# Substitutions in a nanobody against an HTH cro/C1-type domain

The target is an HTH cro/C1-type domain-containing protein from Ligilactobacillus agilis.

Target sequence: MFDSKNRVRELRLNYKMTQDDLANILNVKRNQVSRIETGQRALTLENMWVLADYFHVSIDYLVGRDDYI

Starting nanobody, numbered sequentially along the chain: QVQLVETGGGLVQAGGSLRLSCATSGFLESPNVMGWYRQAPGKERELVASIINGRYLLYADSVKGRFTISRDNAKNTISLEMNSLKPDDTAVYYCNIFDPRDPGDDNWGQGTQVTVSS

Modelled complex:
């Protein structure tokens, strides 16, 4: 079964960042960050690359396929 | 545990400049977040600027273009250069370093007062 979970909200909160901060990083509106965090909008490959680099995690960790950073 | 001491605060007229410095006992290994926060009377502490994982800079909208955060690895210092200061920038400024894998175990300095007169 496909699982659309991701760790974007967890990583954002752990880095003490706002949704507006992520919106600026991803060049999207804040409501699109909220939709990504709730699973209503999928991460694009570009989003995955940028966020994995920004948060120093693997893409597998970011998208919930791996528990190891 | 990293120890932090802020210096450089003071009284300055609007439009003036200050440079805050934070002496640290050392930097955390990556991942880490290093930054400056401020708290005005009757308000909650808010982010001013941070360095994410040693290279990505983040600024509050209210200070963007006016403040610059930097670090000096050789001196173990984090600095905040503040230009075009406004009365609304009046606050106690705090230095902070934390590990985002354990964000509840962070380190704060004692703070340094910045007062901007009109």

Every structure here is computed, and every gain, loss or tie in binding is a prediction rather than a measurement.

## Round 1: Lysine in place of Tyr56

Problem: The binder's Tyr56, in CDR2, hydrogen-bonds to target Asp53 and rests against it and Tyr54. Does lysine here leave binding intact?

Solution: No, predicted binding falls sharply, and no reliable bound arrangement emerges. An opposite charge near Asp53 apparently cannot replace the ring and its hydroxyl.

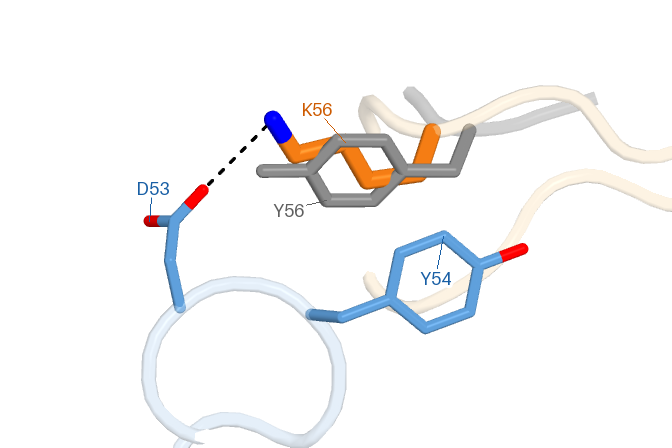
Lysine in place of Tyr56 by target Asp53 and Tyr54, with the old side chain gray, the new orange and target residues blue. Dashes in these pictures mark polar contacts in a single prediction; a bond that most other predictions lack is treated as absent in the text.

## Round 2: Lysine in place of Leu58

Problem: Leu58, in the binder's CDR2, touches target Asp21. How does a lysine variant compare with the parent sequence?

Solution: Predicted affinity is about equal, so the substitution is not kept. Lysine forms a salt bridge with Asp21, perhaps only repaying the loss of leucine's packing.

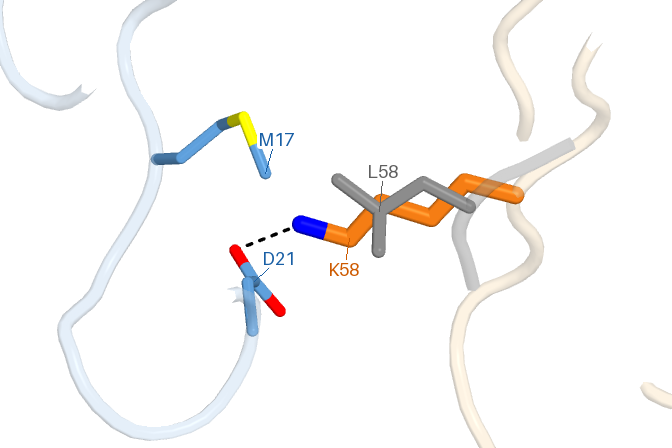
Lysine in place of Leu58, by target Met17 and Asp21.

## Round 3: Lysine in place of Asn53

Problem: The binder's Asn53, in CDR2, hydrogen-bonds to target Tyr15 and the Tyr54 backbone, and lies against Tyr15 and His56. Does lysine improve complementarity?

Solution: No, modelled binding is far worse, and the nanobody's placement becomes uncertain. Lysine probably cannot reproduce asparagine's hydrogen-bond geometry.

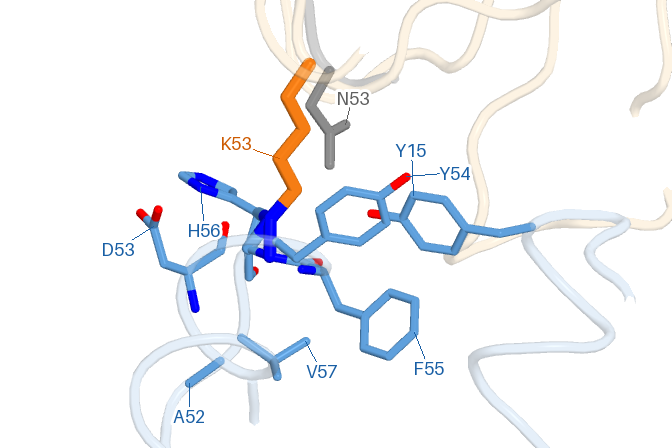
Lysine in place of Asn53, by target Tyr15, Tyr54 and His56.

## Round 4: Arginine in place of Asn53

Problem: Is binding preserved when Asn53, the binder's link to target Tyr15, Tyr54 and His56, becomes arginine?

Solution: Yes, predicted binding is essentially preserved, and the parent sequence stands. Arginine hydrogen-bonds to the backbone of target Asp53 and Tyr54 and touches His56, while CDR1 and CDR3 contacts shift. Its multiple donors may offset the lost bond to Tyr15.

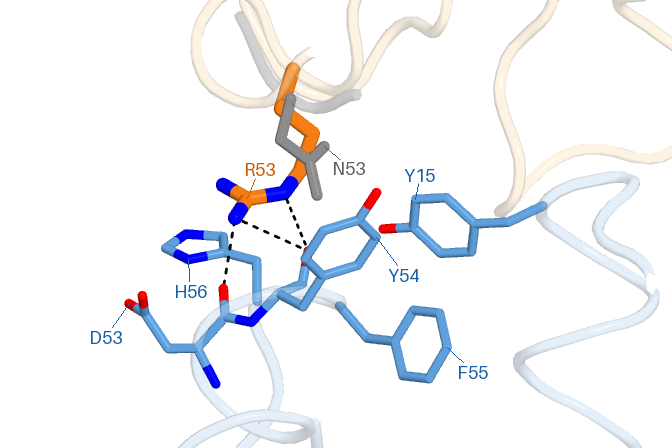
Arginine in place of Asn53, by target Tyr15, Asp53, Tyr54 and His56.

## Round 5: Phenylalanine in place of Leu58

Problem: How is binding affected by phenylalanine where the binder's Leu58 meets target Asp21?

Solution: It is predicted to suffer badly, with no dependable model of the complex. A rigid, nonpolar ring may fit poorly beside this carboxylate.

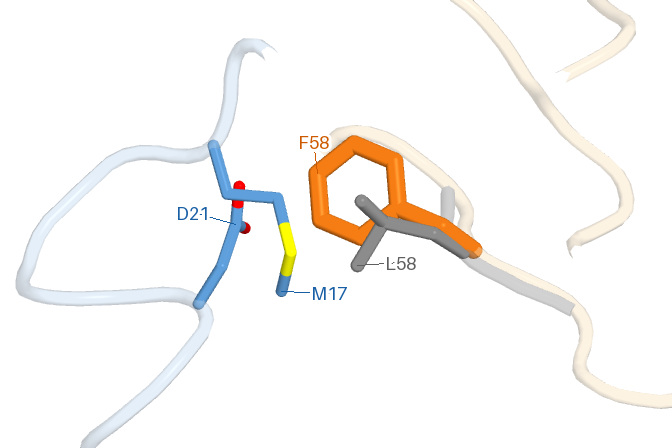
Phenylalanine in place of Leu58, overlaid on the earlier pose by target Met17 and Asp21.

## Round 6: Histidine in place of Phe98

Problem: Phe98, in the binder's CDR3, leans on target Tyr15 and Lys16. Does histidine leave binding intact?

Solution: No, it severely impairs computed binding and leaves the pose in doubt. The smaller, more polar ring probably covers Tyr15 and the hydrocarbon stem of Lys16 less well.

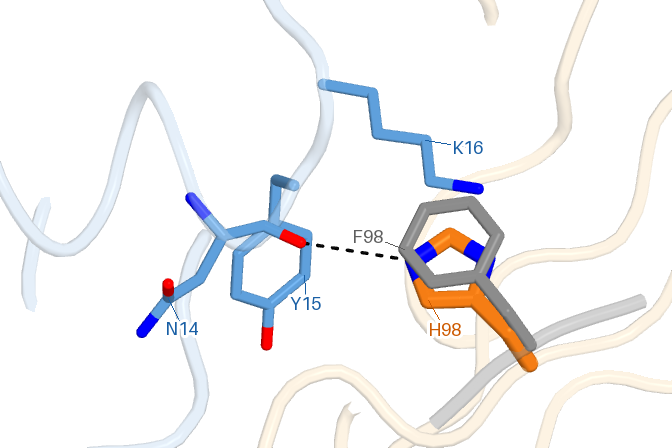
Histidine in place of Phe98, by target Tyr15 and Lys16.

## Round 7: Histidine in place of Leu58

Problem: With histidine replacing the binder's Leu58 against target Asp21, how does the variant compare with the parent sequence?

Solution: It falls far short in predicted affinity and has no convincing pose. Together with the phenylalanine result, this suggests that rings suit the position less than aliphatic chains do.

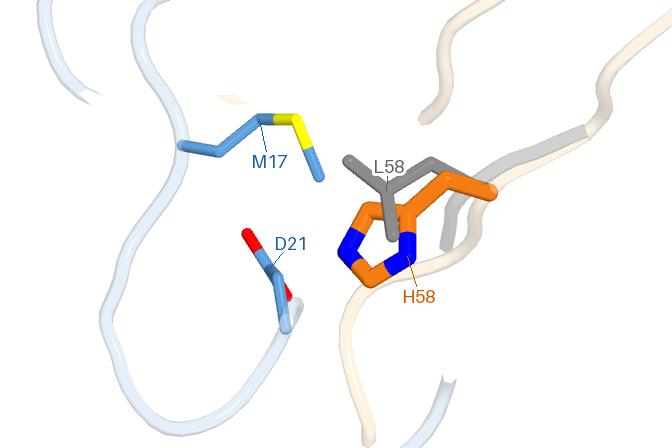
Histidine in place of Leu58, overlaid on the earlier pose by target Met17 and Asp21.

## Round 8: Glutamine in place of Asn53

Problem: The binder's Asn53 hydrogen-bonds to target Tyr15 and the Tyr54 backbone. Does glutamine, one methylene longer, improve complementarity?

Solution: No, predicted binding worsens greatly, and contacts cannot be assigned reliably. The amide may overshoot its partners without reaching the alternative bonds available to arginine.

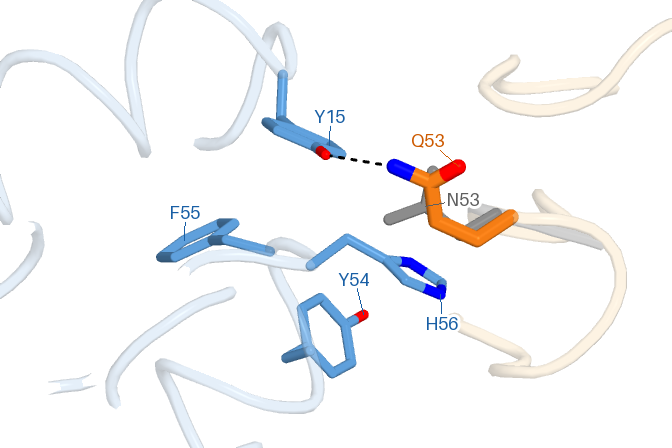
Glutamine in place of Asn53, by target Tyr15, Tyr54 and His56.

## Round 9: Arginine in place of Pro100

Problem: Pro100, in the binder's CDR3, sits against target Tyr15. Is binding preserved with arginine?

Solution: No, it is expected to drop steeply, and no trustworthy pose appears. Proline may supply both a compact packing surface and a restraint on the loop.

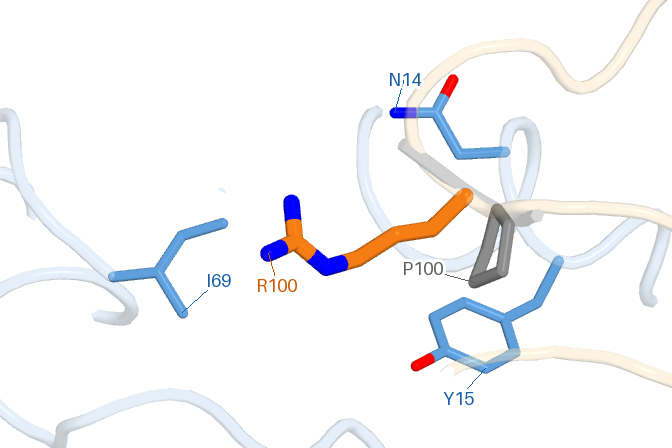
Arginine in place of Pro100, overlaid on the earlier pose by target Asn14, Tyr15 and Ile69.

## Round 10: Phenylalanine in place of Arg101

Problem: Arg101, in the binder's CDR3, touches target Ile69. How does phenylalanine affect binding?

Solution: Predicted binding improves, and this becomes the parent sequence. The ring contacts target Leu11, Tyr15, Val57 and Ile69, and binder Pro100 now meets Asn14. Covering this hydrophobic patch probably outweighs the binder's losses: Ser30's hydrogen bond to His56, and Pro103's contacts with Asn14 and Lys16.

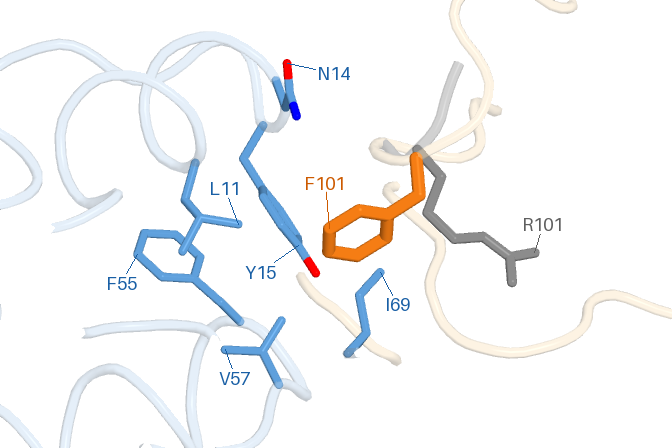
Phenylalanine in place of Arg101, by target Leu11, Tyr15, Val57 and Ile69.

## Round 11: Tyrosine in place of Ser30

Problem: Ser30, in the binder's CDR1, now only grazes target His56. Does tyrosine leave binding intact?

Solution: No, modelled binding is much weaker in this parent sequence. The pose is too uncertain for contacts to explain why.

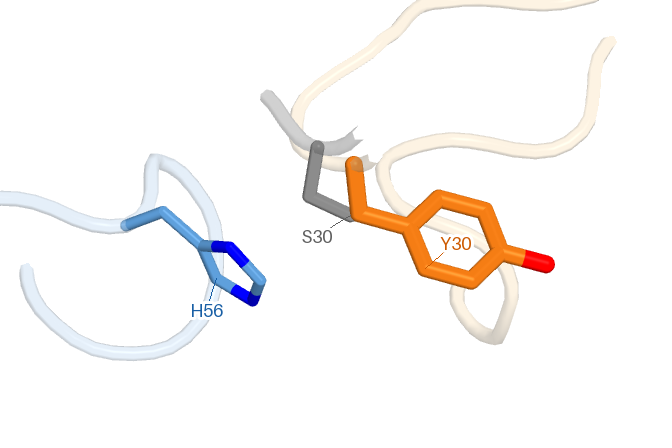
Tyrosine in place of Ser30, overlaid on the earlier pose by target His56.

## Round 12: Serine in place of Phe101

Problem: The binder's Phe101 lies against target Leu11, Tyr15, Val57 and Ile69. How does a serine variant compare with the parent sequence?

Solution: It falls short in predicted affinity. Serine makes no lasting target contact, supporting the inference that the ring's packing matters beyond simply removing arginine.

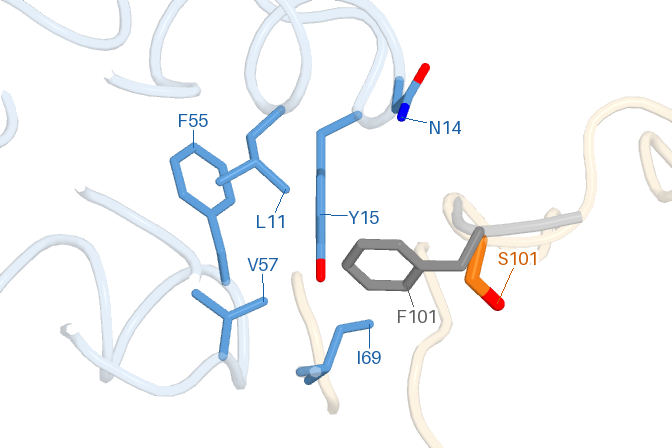
Serine in place of Phe101, by target Leu11, Tyr15, Val57 and Ile69.

## Round 13: Lysine in place of Leu58

Problem: The binder's Leu58 now touches target Met17 and Asp21. Does lysine improve complementarity?

Solution: Yes, computed binding improves, and Lys58 joins Phe101 in the parent sequence. Lysine both forms a salt bridge with Asp21 and lies against it. That added packing may distinguish this result from round 2.

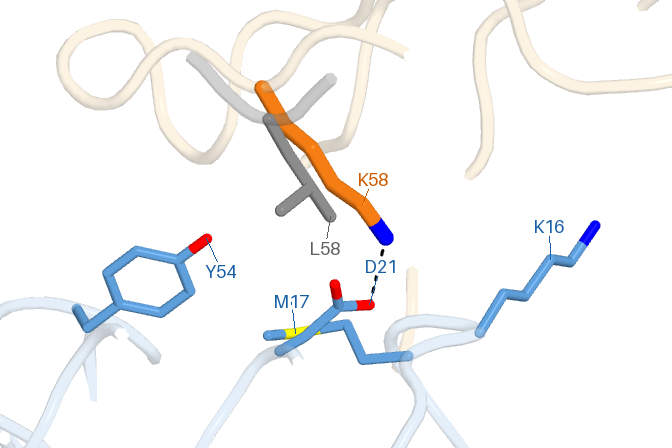
Lysine in place of Leu58, by target Met17 and Asp21.

## Round 14: Aspartate in place of Phe98

Problem: The binder's Phe98 rests on target Tyr15 and Lys16. Is binding preserved with aspartate?

Solution: No, predicted binding is greatly reduced. Aspartate pairs with Lys16, but binder Asp106 loses its own salt bridge there, and Tyr56 and Lys58 lose some packing. The substitution seems to trade one ion pair for another while giving up the ring.

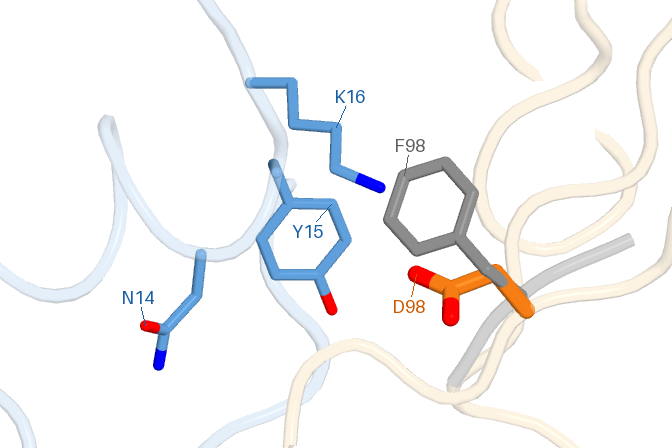
Aspartate in place of Phe98, by target Tyr15 and Lys16.

## Round 15: Tyrosine in place of Ser30

Problem: With Lys58 present, the binder's Ser30 sits against target His56. How is binding affected by tyrosine?

Solution: It is predicted to improve, and Tyr30 is carried forward. Tyrosine also contacts His56, plausibly over a broader surface, while binder Asn53 loses its packing against Tyr15. The contacts do not explain the reversal from round 11, where the parent sequence differs only at position 58.

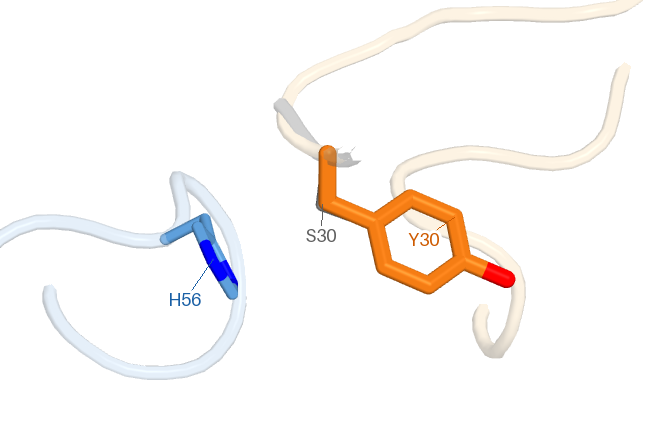
Tyrosine in place of Ser30, by target His56.

## Round 16: Arginine in place of Tyr56

Problem: The binder's Tyr56 still hydrogen-bonds to target Asp53 and touches it and Tyr54. How does an arginine variant compare with the parent sequence?

Solution: Its computed affinity is far lower. Arginine forms a salt bridge with Asp53 and touches Tyr54, but loses the packing against Asp53. As with lysine, charge seems a poor exchange for tyrosine's shape.

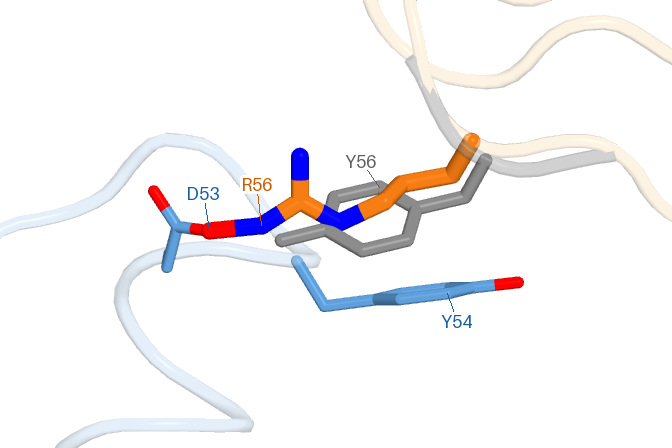
Arginine in place of Tyr56, by target Asp53 and Tyr54.

## Round 17: Leucine in place of Met34

Problem: Met34, in the binder's CDR1, has no consistent target contact. Does leucine improve complementarity?

Solution: No, predicted binding is about unchanged, and methionine stays. Binder Pro100 loses a backbone hydrogen bond to target Asn14, but leucine itself remains off the interface, which probably explains the tie.

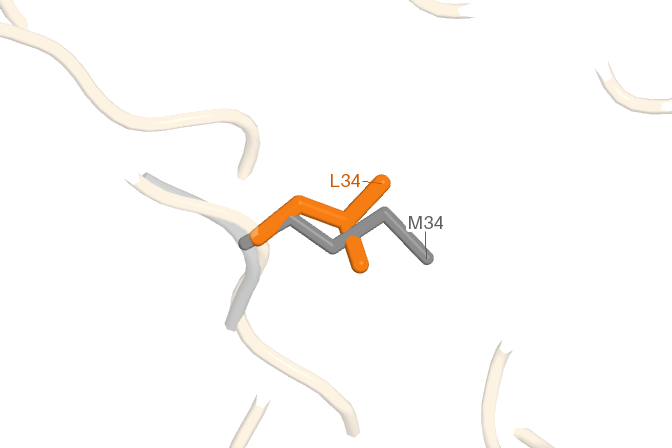
Leucine in place of Met34, with no target residue near enough to draw.

## Round 18: Aspartate in place of Phe98

Problem: With Tyr30 present, is binding preserved when aspartate replaces the binder's Phe98 against target Tyr15 and Lys16?

Solution: No, modelled binding again drops sharply. Aspartate only brushes Lys16, and the binder loses Asp106's salt bridge and Pro100's backbone hydrogen bond. All the results at this position point to a need for nonpolar bulk.

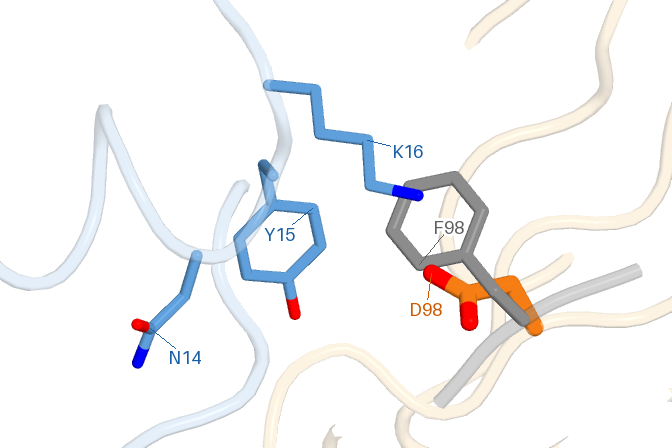
Aspartate in place of Phe98, by target Asn14, Tyr15 and Lys16.

## What this target wants from a binder

The best design carries tyrosine in place of Ser30, lysine in place of Leu58 and phenylalanine in place of Arg101. Its interface is confidently modelled, and its predicted binding is far better than the starting nanobody's.

Final sequence: QVQLVETGGGLVQAGGSLRLSCATSGFLEYPNVMGWYRQAPGKERELVASIINGRYLKYADSVKGRFTISRDNAKNTISLEMNSLKPDDTAVYYCNIFDPFDPGDDNWGQGTQVTVSS

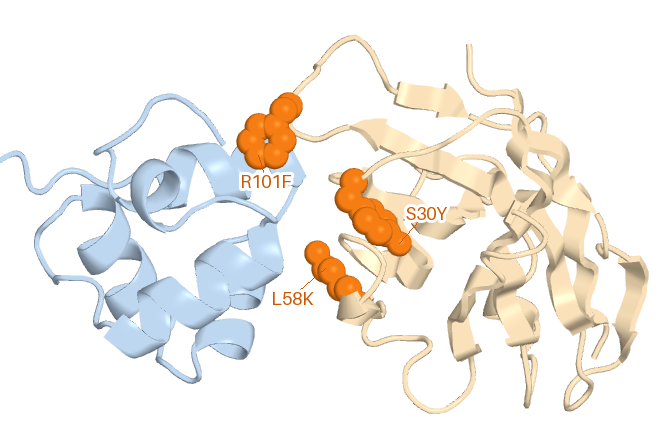
The final complex, with the target pale blue, the binder pale orange and the substituted side chains as orange spheres.

The predictions favor nonpolar side chains around target Tyr15, supplied by the binder's Val33, Ile52, Phe98, Pro100 and Phe101. Phe101 also reaches target Leu11, Val57, Tyr61 and Ile69.

They also favor well-placed polar groups. Binder Asn53 hydrogen-bonds to target Tyr15 and the Tyr54 backbone, and binder Tyr56 to target Asp53. The binder's Arg55, Lys58 and Asp106 form salt bridges with target Asp53, Asp21 and Lys16, respectively.

In the binder, the predictions argue against lysine or glutamine at 53 (arginine is tolerated), positive charge at 56, rings at 58, histidine or aspartate at 98, arginine at 100 and serine at 101. They also favor retesting substitutions as the parent sequence changes: Lys58 helps once Phe101 is present, and Tyr30, against target His56, helps once Lys58 has joined it.